The binder covered a largely helical surface of the bacterial ribonuclease VapC. Two stretches of the target chain formed this surface, presenting leucine, isoleucine and alanine side chains bordered by arginines and glutamates. The binder was a 63-residue miniprotein of three helices, and it lay against the target with its first two.

Target sequence: MIHLDTSVLVDALTGPRRSARALRRAIEQGERILLSTLVVYEWLRGPRSDEELAAQEALFPRESAVAFGREEAALAATLYRAVRRPRGREIDLAVAACAITHGAQFWTLNSEDFRDVPELALFAPGGA

Starting binder sequence: MSEEWLLRAFREMVRRFRRRRREGDREGMRAILIILEWLELFARVYGFPELAEEIRRAIRERR

All structures and outcomes described here came from computational prediction rather than measurement, and real binding may differ.

In the starting model, the binder's second helix placed Trp38, Leu41 and Phe42 against a patch formed by target Ala20, Leu23, Arg24, Ile27, Glu28 and Leu59. Binder Ala31, Ile35 and Leu39 rested on target Glu51, Ala55 and Ala58, respectively. The first helix ran along the target from Ala54 to Pro61, and its Arg20 formed a salt bridge with target Glu51. Each mutant was made from, and compared with, the best design so far, called the current lead.

The F42L form of the binder was predicted to grip the target far more tightly. Phe42, in the second helix, had lain against target Ile27 and Leu59, whereas leucine kept only the contact with Leu59. Elsewhere, binder Ile35 gained a contact with target Glu51, and binder Trp38 lost its contact with Ile27. Leucine is hydrophobic like phenylalanine but smaller and more flexible, so it may have let the helix settle more comfortably, although the contacts alone did not explain so large a gain. This mutant became the current lead.

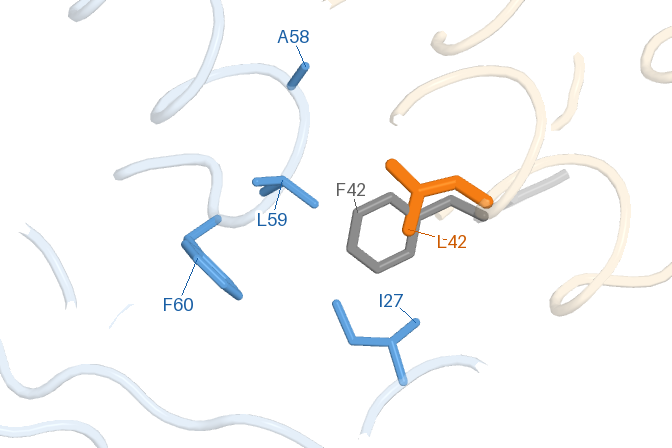
The F42L substitution beside target Ile27, Ala58, Leu59 and Phe60, with the old side chain in gray, the new one in orange and target residues in blue. Here and below, any dashes link polar atoms that lie close in one sampled model; the text goes by what most predictions agree on, which may be fewer bonds.

With V45I, the modelled association of the binder with the target seemed to deteriorate. Val45, farther along the second helix, had sat against target Ile27. Isoleucine is longer by one carbon, yet it only grazed Ile27 and Glu28. The larger side chain apparently could not nestle where valine had, and valine was retained.

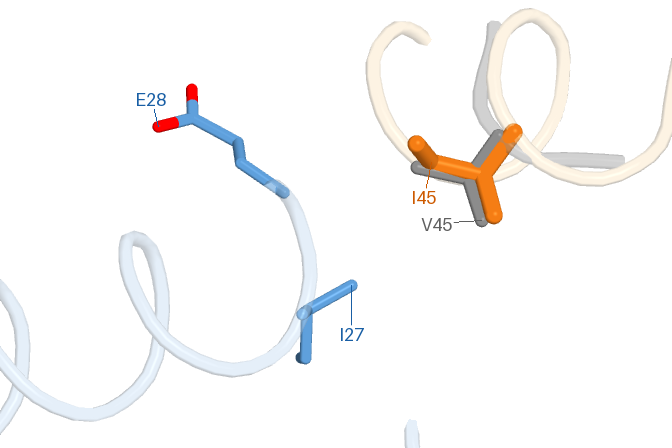
The V45I substitution with target Ile27 and Glu28.

Put simply, A9Q made the binder stick to the target more tightly in the prediction. Position 9 lay in the first helix, and although its alanine had touched target Ala58 in the starting model, it had no consistent contact in the current lead. Neither did the glutamine, so the contacts left the gain unexplained. A polar side chain that is comfortable in a helix may simply have suited this position. A9Q was carried forward alongside F42L.

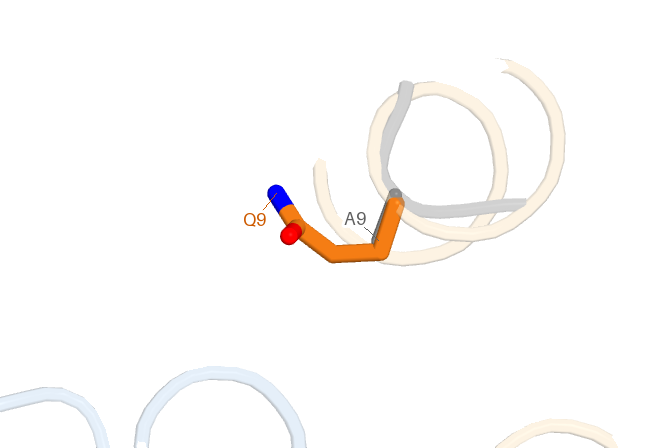
The A9Q substitution, with no target residue near enough to be drawn.

Next to the current lead, the A31G mutant was predicted to bind worse. The methyl group of binder Ala31 had rested against target Glu51, and glycine, which has no side chain, scarcely reached it. Glycine also tends to destabilize helices by giving the backbone more freedom. Either effect could have contributed, and alanine stayed.

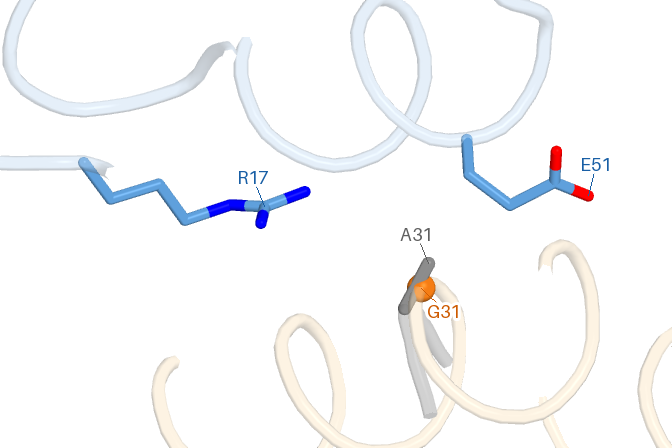
The A31G substitution with target Arg17 and Glu51.

As for M1V, the binder ended up with weaker computed binding. Met1, just ahead of the first helix, had brushed target Ala58 and Leu59, while the shorter, branched valine made no lasting contact. The reach of methionine may have been useful here, though so light a contact was thin evidence for a mechanism. The substitution was dropped.

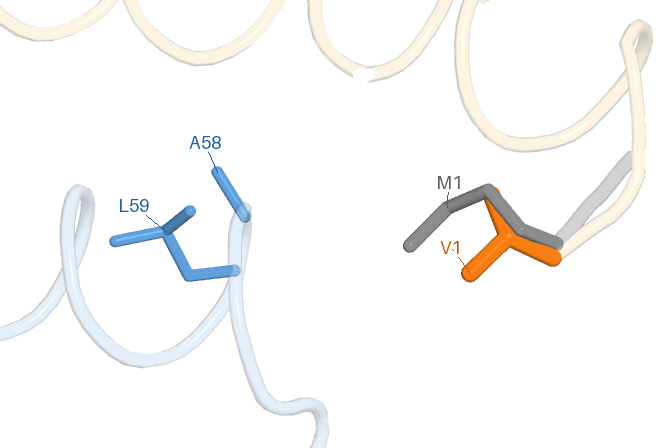
The M1V substitution with target Ala58 and Leu59.

The I32A form was expected to hold the target less tightly. Ile32, in the binder's second helix, had only skimmed target Glu51, and alanine lost that contact. Binder Met13, on the first helix, also lost its contact with target Ala54. This change on a different helix suggested that the bulk of Ile32 helped to position its neighbors. The current lead was unchanged.

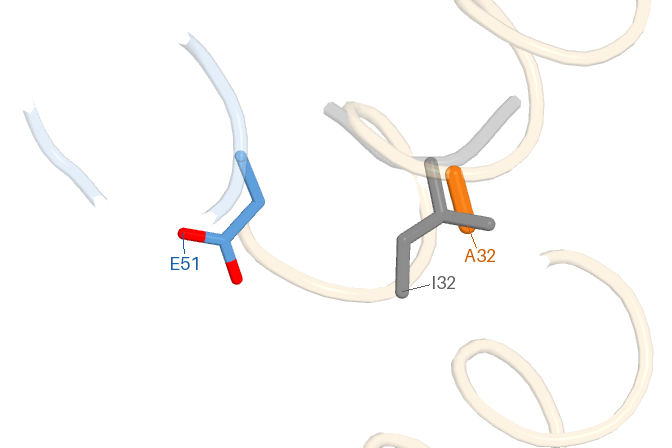
The I32A substitution with target Glu51.

With I32V, the predicted association seemed to hold. Valine touched target Glu51 as lightly as isoleucine had, and binder Arg16 gained a contact with the same glutamate. Read together with the alanine mutant, this suggested that position 32 could spare one carbon provided that a branched hydrophobic side chain remained. Since valine offered no advantage, isoleucine was kept.

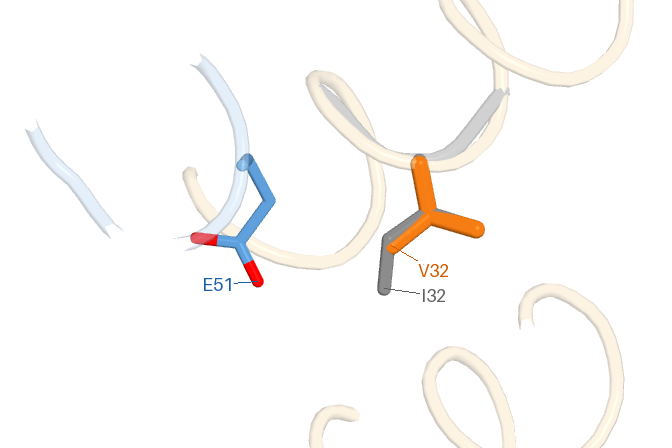
The I32V substitution with target Glu51.

In short, E37D+L41K+L42Q made the binder stick far less tightly in the model, and no reliable bound arrangement emerged. In the current lead, binder Glu37 had grazed target Arg24, Leu41 had lain across Arg24, Ile27 and Glu28, and Leu42 had met Leu59. The substitutions shortened the acidic side chain and replaced both leucines with charged or polar residues. Such groups are costly to remove from water without a suitable partner, so a loss of hydrophobic packing was a plausible cause. The individual effects could not be separated, and none of the substitutions was adopted.

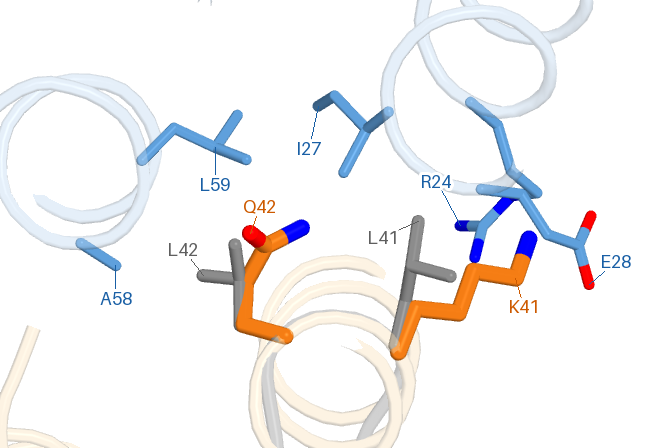
L41K and L42Q laid onto the pose of the earlier design, with target Arg24, Ile27, Glu28, Ala58 and Leu59.

Compared with the current lead, the R60E mutant was predicted to bind about equally well. Position 60 lay in the binder's third helix, where neither arginine nor glutamate made a consistent contact with the target. That separation probably explained why even a reversal of charge mattered so little. Arginine remained.

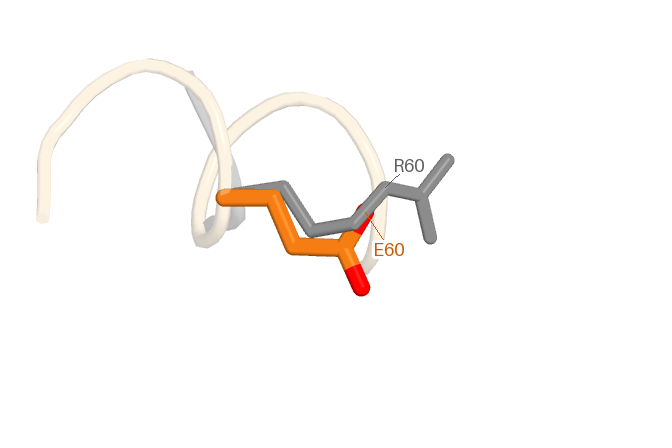
The R60E substitution, with no target residue within drawing range.

As for W5K+W38S+L41F, the binder ended up with much poorer predicted binding and could not be placed on the target with confidence. Binder Trp5 had rested on target Pro61, Trp38 had spread over Leu13, Ala20, Leu23, Arg24 and Leu59, and Leu41 had covered the adjoining patch. A small, polar serine could hardly replace the broad indole ring of Trp38, which made W38S a natural suspect. However, lysine also removed the ring at position 5 and phenylalanine changed the shape at position 41, so no single substitution could be blamed. All were discarded.

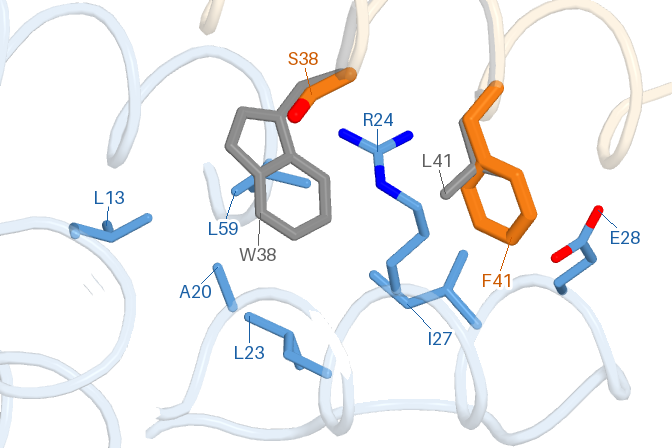
W38S and L41F laid onto the pose of the earlier design, with target Leu13, Ala20, Leu23, Arg24, Ile27, Glu28 and Leu59.

The L41G form was predicted to grip the target far less tightly, again with no dependable model of the complex. Binder Leu41 had been in contact with target Ile27 and with Arg24 and Glu28, whose charged groups sit on hydrocarbon stems that a leucine can cover. Glycine removed that side chain and probably loosened the helix as well. Unlike the combined mutants, this one showed that a change at position 41 was enough by itself to disrupt the modelled complex. Leucine was retained.

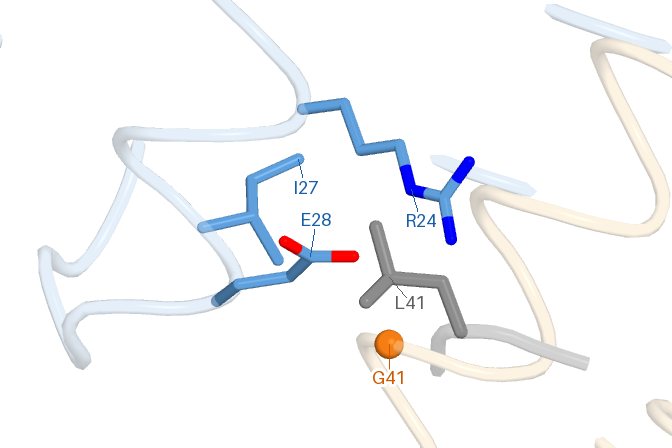
The L41G substitution with target Arg24, Ile27 and Glu28.

With M13Q+I35M+E37D, the computed association seemed to deteriorate sharply. Glutamine at binder position 13 lost the contact that methionine had made with target Ala54. Methionine at position 35 kept target Ala54 and Ala55 but lost Glu51, and binder Trp5 left Pro61. There were gains too, as binder Asp37 formed a backbone hydrogen bond with target Arg24 and Leu42 reached Ala58. These apparently did not make up for the disturbed packing, although the share of each substitution was unknown. The mutant was set aside.

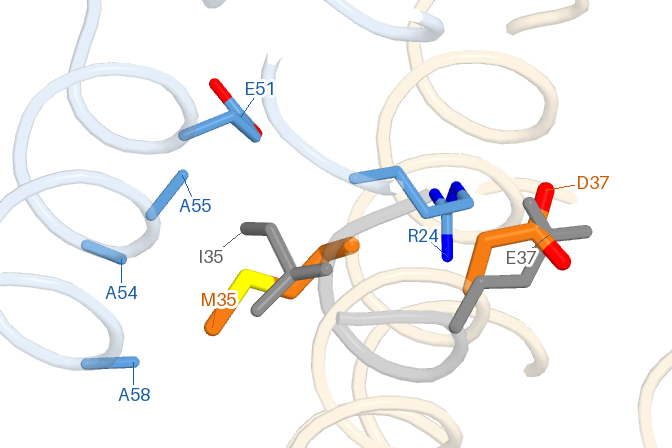
I35M and E37D with target Arg24, Glu51, Ala54, Ala55 and Ala58.

Put simply, I35V left the binder sticking much as before in the prediction. Valine preserved the contacts of Ile35 with target Glu51, Ala54 and Ala55, while binder Ile32 settled against Glu51 and Leu42 against Ala58. Both side chains branch close to the backbone, and this shared shape seemed sufficient for the shallow, alanine-rich surface. The current lead kept isoleucine.

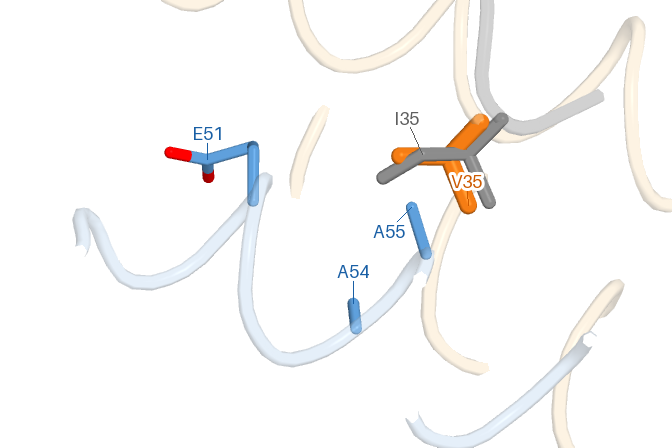
The I35V substitution with target Glu51, Ala54 and Ala55.

Next to the current lead, the W5H+M29Q+L39I mutant was predicted to bind better. Like tryptophan, histidine at binder position 5 lay against target Pro61, but it also hydrogen-bonded to the backbone of Glu57 and Ala58. Isoleucine at position 39 packed against target Ala58, which leucine had only brushed, and binder Gln9 now reached Ala58 too. Position 29 had no consistent target contact as either methionine or glutamine. The hydrogen bonding and the closer fit around Ala58 were both plausible sources of the gain, but no substitution was tested alone. All three were carried into the new lead.

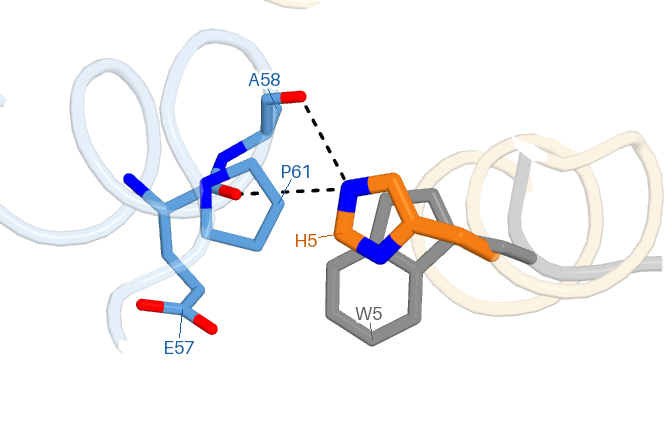
The W5H substitution with target Glu57, Ala58 and Pro61.

As for V45K, the binder ended up binding worse in the model. Lysine kept the contact of Val45 with target Ile27, extended to Glu28 and hydrogen-bonded to that residue's backbone. An unfavorable approach between the positive charges of binder Arg44 and target Arg24 also disappeared. These changes looked helpful and did not explain the outcome. Since isoleucine had also fared worse, the position may have preferred the compactness of valine, which was again retained.

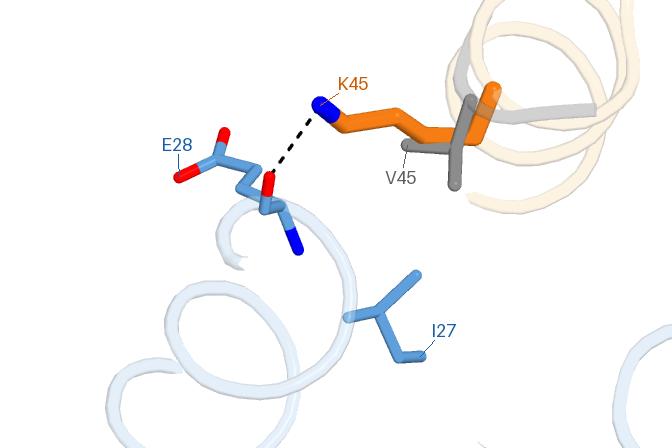
The V45K substitution with target Ile27 and Glu28.

The R16L+I35V+I55V form was expected to grip the target about as tightly as the current lead. Binder Arg16 had skimmed target Asp50 and Ala54, whereas leucine rested on Glu51. Val35 kept target Ala54 and Ala55 but lost Glu51, and position 55, in the binder's third helix, had no consistent contact before or after. Binder Arg20 gained a salt bridge with target Asp50, and Ile32 packed against Glu51. The contacts appeared to have been redistributed without net benefit, and the mutant was not adopted.

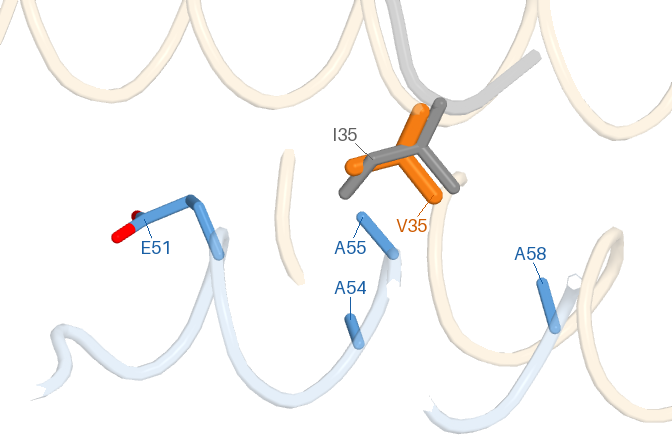
The I35V substitution with target Glu51, Ala54, Ala55 and Ala58.

The best design overall therefore carried W5H+A9Q+M29Q+L39I+F42L. It was predicted to bind far better than the starting design, and its interface was modelled with confidence.

Final binder sequence: MSEEHLLRQFREMVRRFRRRRREGDREGQRAILIILEWIELLARVYGFPELAEEIRRAIRERR

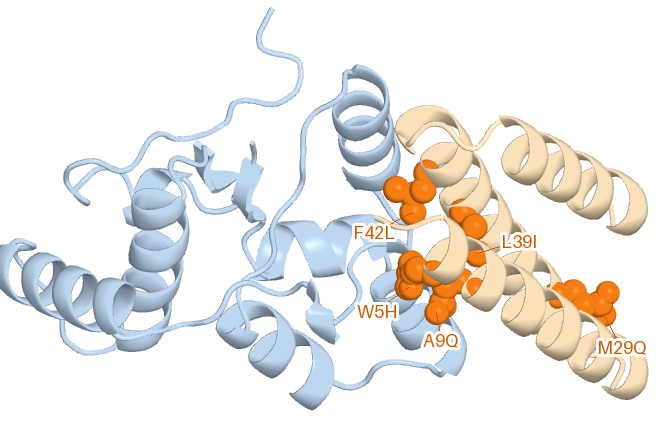
The whole final complex, with the target in pale blue, the binder in pale orange and the side chains that differ from the starting design as orange spheres.

Against this surface of VapC, the predictions favored a closely fitted hydrophobic face on the binder's second helix. Its broadest contact came from tryptophan at position 38, over target Leu13, Ala20, Leu23, Arg24 and Leu59. Beside it, the preferred residues were leucine at 41 across target Arg24, Ile27 and Glu28, leucine rather than phenylalanine at 42 against Leu59, and a compact valine at 45 against Ile27. Near target Glu51, Ala54 and Ala55, alanine suited binder position 31, and either isoleucine or valine served at 32 and 35. Methionine was preferred to valine at position 1.

With less certainty about their separate roles, the predictions also favored binder His5 hydrogen-bonding to the target backbone near Pro61, Gln9 and Ile39 against target Ala58, Met13 against Ala54, and Arg20 paired with Glu51. They argued against glycine at binder positions 31 and 41, alanine at 32, longer side chains at 45, and combinations that put polar residues in place of the central tryptophan or leucines. Added contacts did not reliably improve predicted binding, and side chains whose size and shape matched the surface appeared to be the better guide.